Nanobody variants against a Poribacteria STAS domain-containing protein

The target is a STAS domain-containing protein from Poribacteria bacterium.

Target sequence: MRGIPIEEGKVRANSQISIRHEGDIAIFDITGYLTDASESTLTEAYAEDAVQGAGKLLLNFERRSFITSSGFGEIIKLLWRIRDRGQVLRVAHPSNQVRNIFNTIGLSQSIGVFASEAAALEDF

Starting nanobody, numbered sequentially rather than by an antibody scheme: QLQLVESGGGLVQAGGSMRLSCAASGSIIGYLMGWHRQAPGKQRELVAAIILDVTFSDDSVKGRFTISRDNTKNTVYLQMNSLKVEDTAVYYCARLDISRMRVDYWGQGTQVTVSS

Predicted starting complex, target first:
């Protein structure tokens, strides 16, 4: 198969991050590959004034969403930005890979990780 | 208590290169290590960070700055290339406790001045 160029640590993908707002909650619906090639997409999504003004954020991993090591770096950058603003983060439906990484670095003790969007929004 | 000591700063001409080092007095394995900078009149901002084998950097330095580490020496590096006057700042090494969402330890900072 003639190769599509694969850049170091990246996947060329059609990742999509869309933003919903439910009261004081900004919800990031994530589909496809989350990578640093989509960094401007997650970074761009966070740059929205309504997102930065929200008290609560939710990362909602839709079916068929995937995360690379570089995409994990994007999540860490987000965590630093929300800490600086006093925002609170929850995560819904992370893959087993994402869940295991969060557990390994101790992050699951400080953010809420939920099996579904409905569970993550309950009492949020 | 962990101590972080930065070195390698100084004066450099625009377009030049510089390497900062951050020596830790204890283990940094498994921790998020980072370089922050504070330019005159600005807030301290994250420049680059590393955990395990994952690195990431601010867009303003992407492609120009590279963070790396040597766990056997408990040292973190920041290689800065293609320096611009805008990169002038005090650069701080930090170890983060990601479970508490805060910096556990700051270094003293090292001045980087980029002249035109």
């Amino acid at each position: 198969m003639r190769g599509i160029p694969i850049e170091e640590g990246k996947v060329r993908a059609n990742s999509q991050i869309s933003i919903r707002h439910e009261g004081d909650i900004a919800i990031f619906d994530i589909t496809g590959y989350l990578t640093d090639a989509s960094e401007s997409t997650l970074t761009e999504a966070y740059a929205e004034d309504a997102v930065q003004g929200a008290g609560k954020l939710l990362l909602n991993f839709e079916r068929r969403s995937f995360i690379t090591s570089s995409g994990f770096g994007e999540i860490i950058k987000l965590l630093w930005r929300i800490r600086d603003r006093g925002q609170v983060l929850r995560v819904a439906h992370p893959s087993n890979q994402v869940r295991n990484i969060f557990n390994t670095i101790g992050l699951s003790q400080s953010i809420g990780v939920f099996a579904s969007e409905a569970a993550a929004l309950e009492d949020f | 208590q962990l101590q972080l000591v930065e070195s390698g700063g100084g004066l450099v001409q625009a377009g030049g290169s510089m390497r900062l080092s951050c020596a830790a007095s204890g283990s940094i394995i498994g921790y998020l290590m980072g370089w922050h900078r504070q330019a005159p009149g600005k807030q301290r901002e994250l420049v680059a960070a590393i955990i395990l084998d994952v690195t990431f950097s601010d867009d303003s330095v992407k492609g120009r700055f590279t963070i790396s580490r040597d766990n056997t020496k408990n040292t973190v590096y920041l290689q800065m290339n293609s320096l611009k006057v805008e990169d002038t700042a005090v650069y701080y090494c930090a170890r983060l406790d990601i479970s508490r969402m805060r910096v556990d330890y700051w270094g003293q900072g090292t001045q980087v001045t980029v002249s035109s």

All structures here are computer models, and the effects on binding are predicted from them rather than measured.

The first round makes the binder replacements F56D/I98L/M101Q, and predicted binding is reduced. Two hydrophobic side chains, in CDR2 and CDR3, become polar, but neither design is placed reliably enough for contacts to explain the result. The start remains the running best.

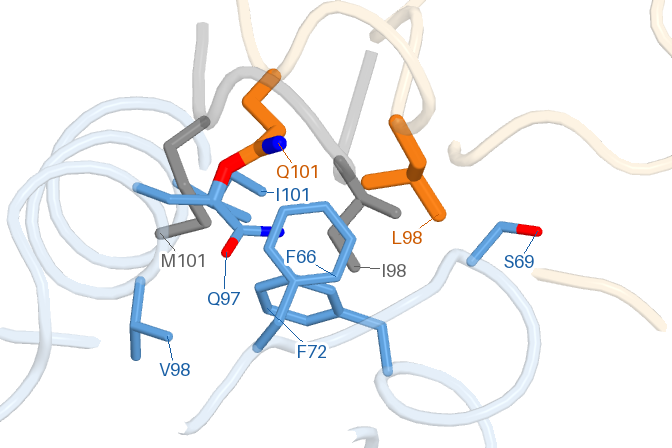
I98L/M101Q near target F66, S69, F72 and V98, with old side chains gray (overlaid on the new pose), new ones orange and target residues blue. Throughout, dashed lines are the polar contacts of just the one model drawn; the text follows the consensus of the predictions, so the two can differ.

In the second round, S99A leaves predicted binding unchanged. It removes a hydroxyl from CDR3, the binding geometry stays uncertain, and serine is retained.

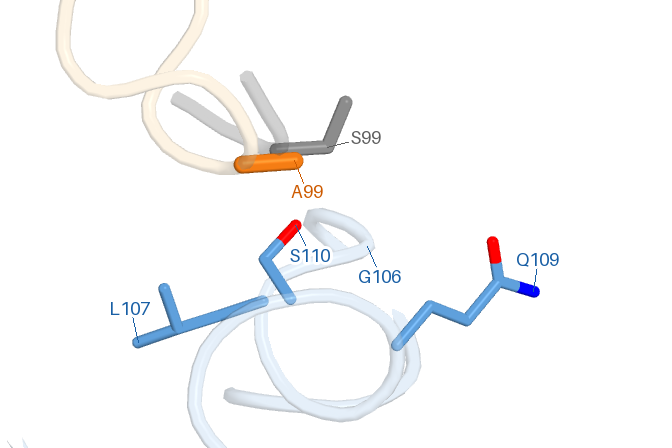
S99A beside target G106, L107, Q109 and S110.

With S99D/M101L, predicted binding is reduced, and the pair is dropped. CDR3 gains a negative charge and trades methionine for a branched side chain, but without a dependable model of the complex neither can be blamed.

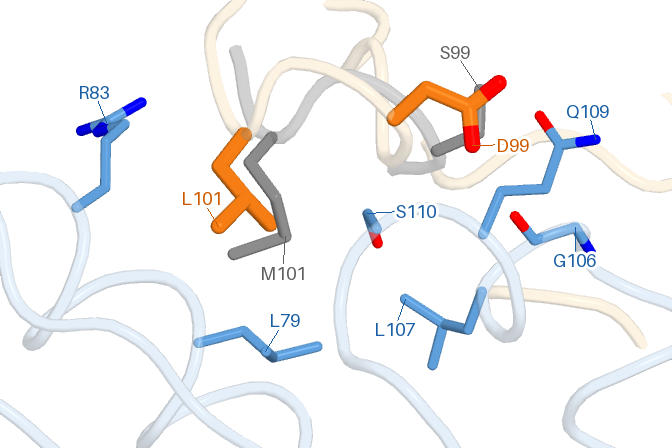
S99D/M101L with target L79, R83, L107 and S110.

The fourth round tries L96I, and predicted binding is improved. The nanobody now takes a defined position, with its CDR3 residue I96 against target W80. Moving the branch closer to the backbone may suit that indole ring or help shape the loop. This variant becomes the running best.

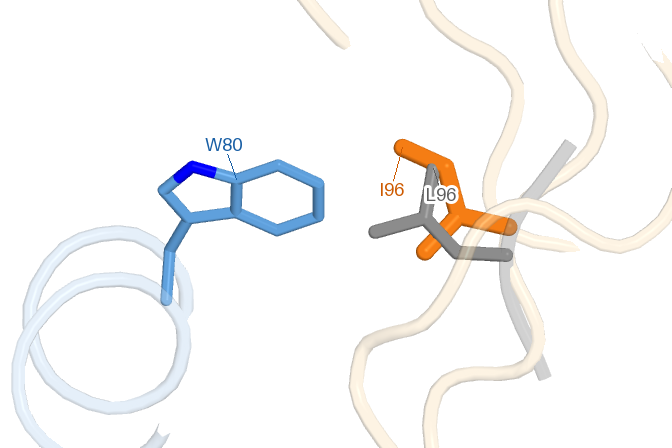
L96I next to target W80.

Repeated on this background, S99A again leaves predicted binding unchanged and is not kept. The serine only grazes target G106 and S110, and alanine still brushes S110, so the hydroxyl seems to contribute little. Binder L32 loses contact with target I76 at no evident cost.

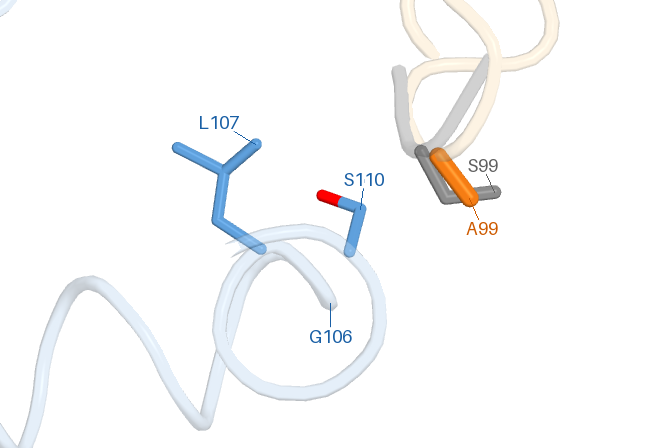
S99A near target G106, L107 and S110.

After M101Y, predicted binding is greatly reduced. Binder M101 lies against target L79, W80 and R83 and forms a backbone hydrogen bond with R83, whereas the tyrosine variant cannot be placed with confidence. A flexible, nonpolar chain probably fits this helical surface better than a rigid phenol, and methionine stays.

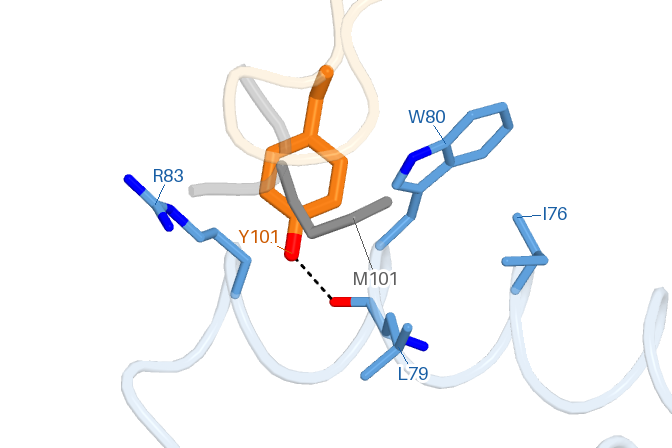
M101Y among target I76, L79, W80 and R83.

The seventh round combines S57Y/R100Y/R102Q, and predicted binding is improved. Glutamine at binder position 102 removes a positive charge close to target R83, position 100 keeps its backbone hydrogen bond to that arginine, and position 57 in CDR2 gives up a faint contact with target K77. Binder L32 moves from target I76 to W80, binder F56 gains W80 as I96 loses it, and binder I51 meets target F72. This round cannot separate the three replacements, and all are carried forward.

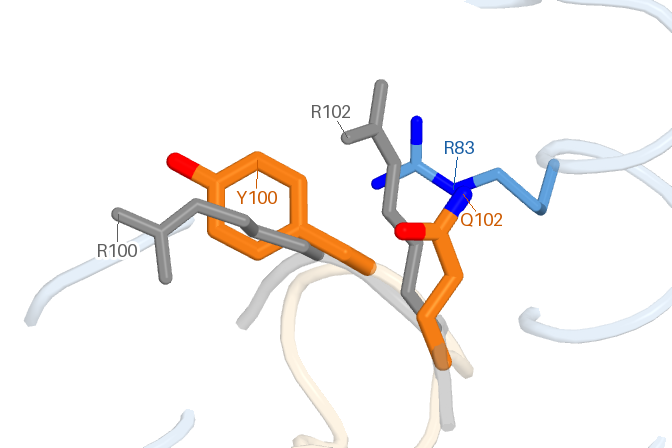
R100Y/R102Q beside target R83.

Reversing one of them with Y57S greatly reduces predicted binding, so tyrosine is kept. Direct contacts do not explain this, since Y57 has no stable partner and serine merely skims target K77. The tyrosine may instead position CDR2: without it, binder I51 and V54 lose target F72 and S69, respectively, and the packing around target W80 rearranges.

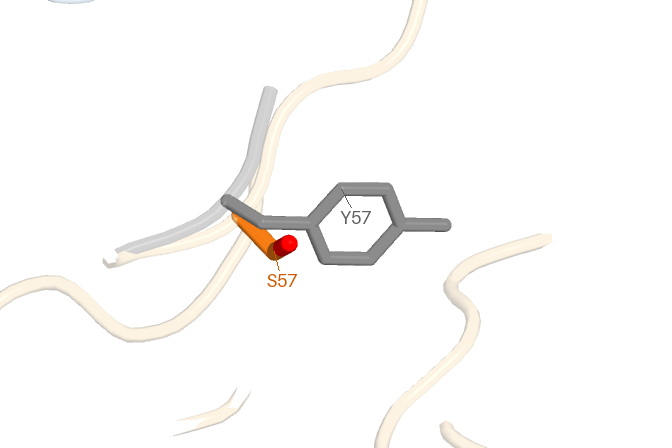
Y57S, with the old binder overlaid on the new pose and no target residue close enough to draw.

Predicted binding is improved by Y31Q/Y100R, which gives the next running best. Position 31 in CDR1 makes no lasting contact as either residue. Position 100 exchanges its backbone hydrogen bond to target R83 for a light touch, and binder S99 loses a hydrogen bond to target S110. These contacts leave the gain unexplained.

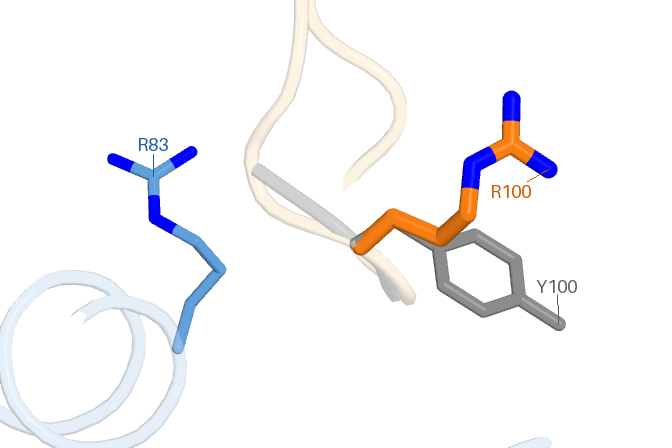
Y100R next to target R83.

The tenth round introduces G30S/R100E, with predicted binding unchanged. Binder G30 in CDR1 hardly reaches target T104 and I105, while serine rests on T104 and hydrogen-bonds to its backbone. Binder E100 makes a backbone hydrogen bond to target R83, but no salt bridge. The added contacts bring no net benefit, and the pair is set aside.

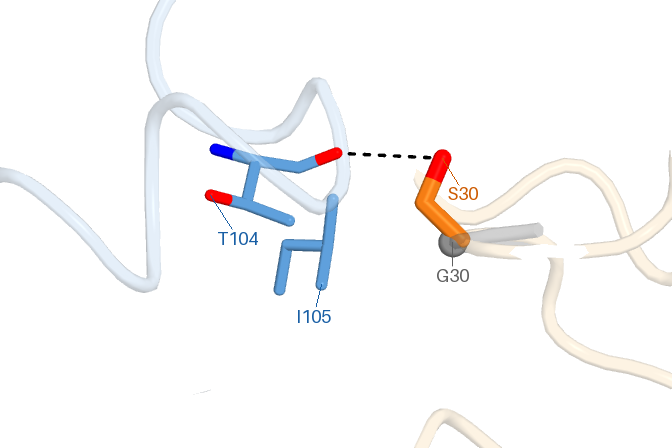
G30S near target T104 and I105, with the old binder overlaid on the new pose.

S99D, now made alone, greatly reduces predicted binding and is discarded. The serine has only marginal contact with target S110, yet with aspartate the complex has no reliable arrangement. Since alanine is tolerated in earlier backgrounds, the likely problem is accommodating a carboxylate beside this part of the target.

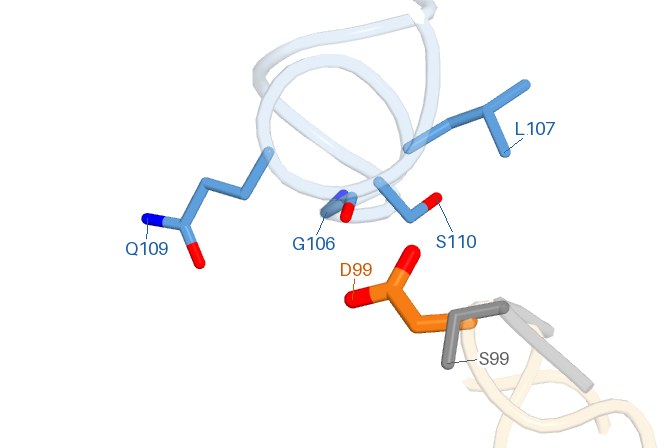
S99D overlaid on the earlier pose, with target G106, L107, Q109 and S110.

Under G30W/R100H, predicted binding is unchanged, and the running best stands. The tryptophan covers target I4 and T104, where glycine offers little, while histidine, like arginine, just brushes target R83. Binder L52 loses target I105, which may offset the new packing.

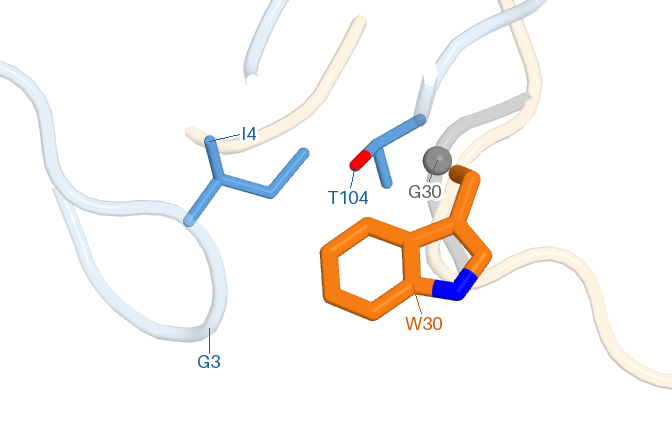
G30W with target G3, I4 and T104, the old binder overlaid on the new pose.

The thirteenth round tests M101E/Q102W, and predicted binding is sharply reduced. Glutamate retains packing with target R83 but loses L79, W80 and the backbone hydrogen bond, and tryptophan gives up the glutamine's contact with R83. Binder L46 and I98 also lose hydrophobic contacts. A charge probably suits the nonpolar site of the methionine poorly, although either replacement could contribute. Neither is kept.

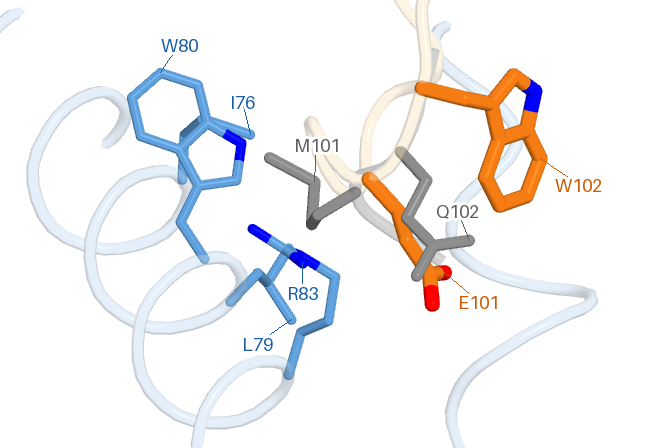
M101E/Q102W near target I76, L79, W80 and R83.

For G30N/F56Y, predicted binding is greatly reduced, and both are dropped. Binder F56 spans target G73, I76, K77 and W80 along a helix, but tyrosine holds only the last two, and binder L52 and I98 lose target F72 and L79. Asparagine gains packing on target T104, as the other residues tried at position 30 do. The added hydroxyl at 56 is therefore the likelier cause, though it is not tested alone.

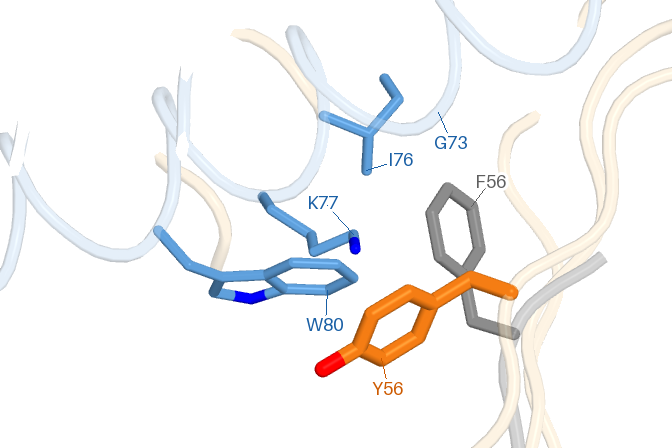
F56Y beside target G73, I76, K77 and W80.

V54I/M101I also gives a large reduction in predicted binding and is not adopted. In CDR2, I54 keeps the valine's contact with target F72 but loses S69. Binder I101 still meets target L79, W80 and R83, without the backbone hydrogen bond. The nanobody shifts, its K62 pairing with target D36 while its I51 and L52 leave target F72 and its F56 leaves W80. A branched side chain at 101 may adapt less readily than methionine.

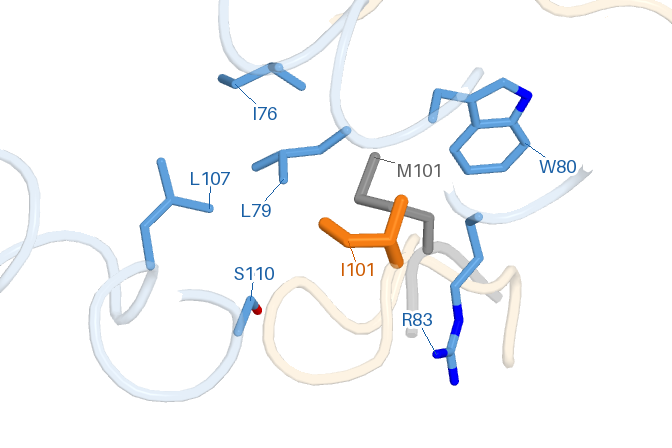
M101I among target I76, L79, W80, R83 and L107.

The sixteenth round makes V54I/Q102R, and predicted binding is improved. Binder I54 again holds target F72 without S69, and the pose shifts with the same CDR2 packing losses. Binder R102 sits near the like charge of target R83, on which glutamine rested, but forms a salt bridge with target D84. Binder D59 gains a salt bridge to target K77, and binder D53 and Y57 gain backbone hydrogen bonds to S69 and K77. These polar contacts plausibly outweigh the losses, and the result suggests that M101I is the costlier replacement in the preceding round. V54I/Q102R joins the running best.

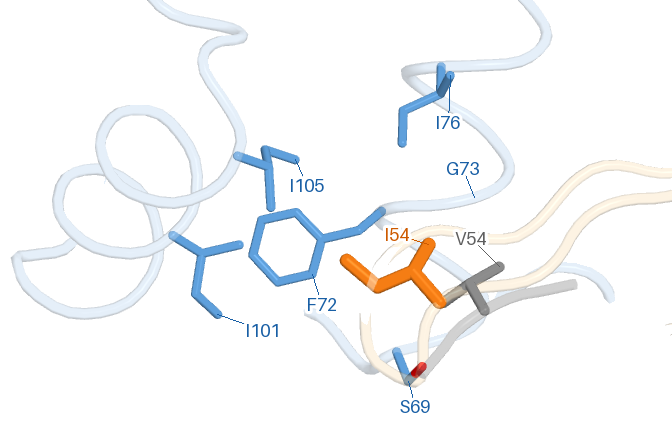
V54I with target S69, F72, G73 and I105.

With I98V/M101F, predicted binding is greatly reduced, and the running best is retained. The shorter valine keeps target G106 and a backbone hydrogen bond to S110 but loses I105 and L107. Phenylalanine adds target I76 and L107 to the methionine's partners, while binder R102 loses its salt bridge to target D84. Lost packing at 98, added bulk at 101, or both may be responsible.

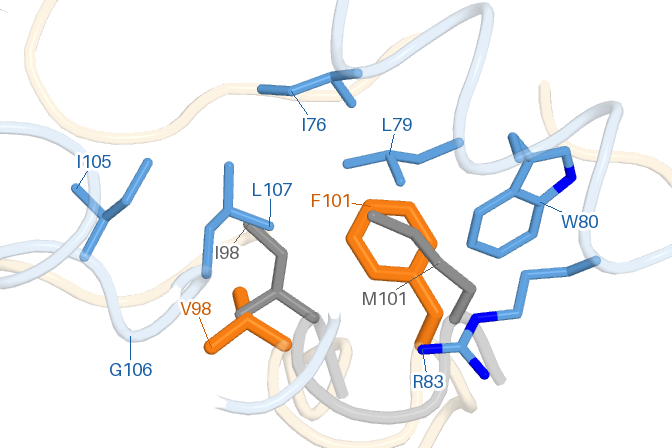
I98V/M101F near target L79, W80, I105 and L107.

The best design overall comes from the sixteenth round. It differs from the start by Y31Q/V54I/S57Y/L96I, with a confidently modelled interface and greatly improved predicted binding.

Final sequence: QLQLVESGGGLVQAGGSMRLSCAASGSIIGQLMGWHRQAPGKQRELVAAIILDITFYDDSVKGRFTISRDNTKNTVYLQMNSLKVEDTAVYYCARIDISRMRVDYWGQGTQVTVSS

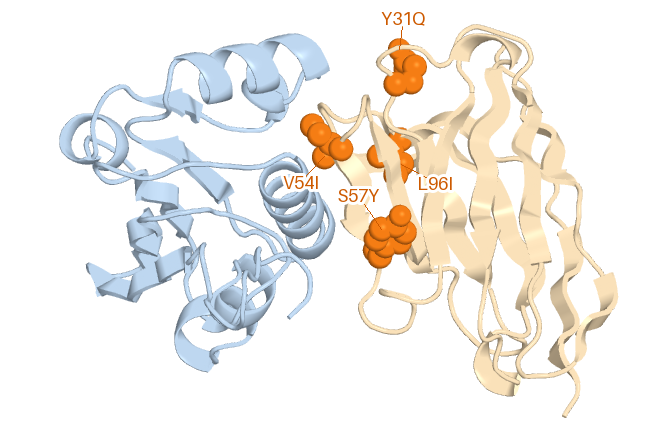
The whole final complex, with the target pale blue, the binder pale orange and side chains that differ from the start as orange spheres.

The predictions favor a binder that covers the target's hydrophobic helical surface with closely fitting side chains. Binder H36, L46 and I96 gather around target W80, and a flexible methionine at 101 spans target L79, W80 and R83. Isoleucine at 98 reaches target I105 and L107. In CDR2, I51 and L52 meet target I105, I54 meets F72, and phenylalanine at 56 lies over G73, I76 and K77, while tyrosine is preferred to serine at 57. Around this core, binder D59, K62 and R102 supply complementary charges to target K77, D36 and D84.

Binder positions 30 and 100 appear to accept varied side chains, and position 99 is best kept small and neutral. The predictions disfavor aspartate at 99, serine at 57 and tyrosine at 101, each tested alone. Every other variant that replaces binder F56, I98 or M101 also has reduced predicted binding, although that evidence comes from combined replacements.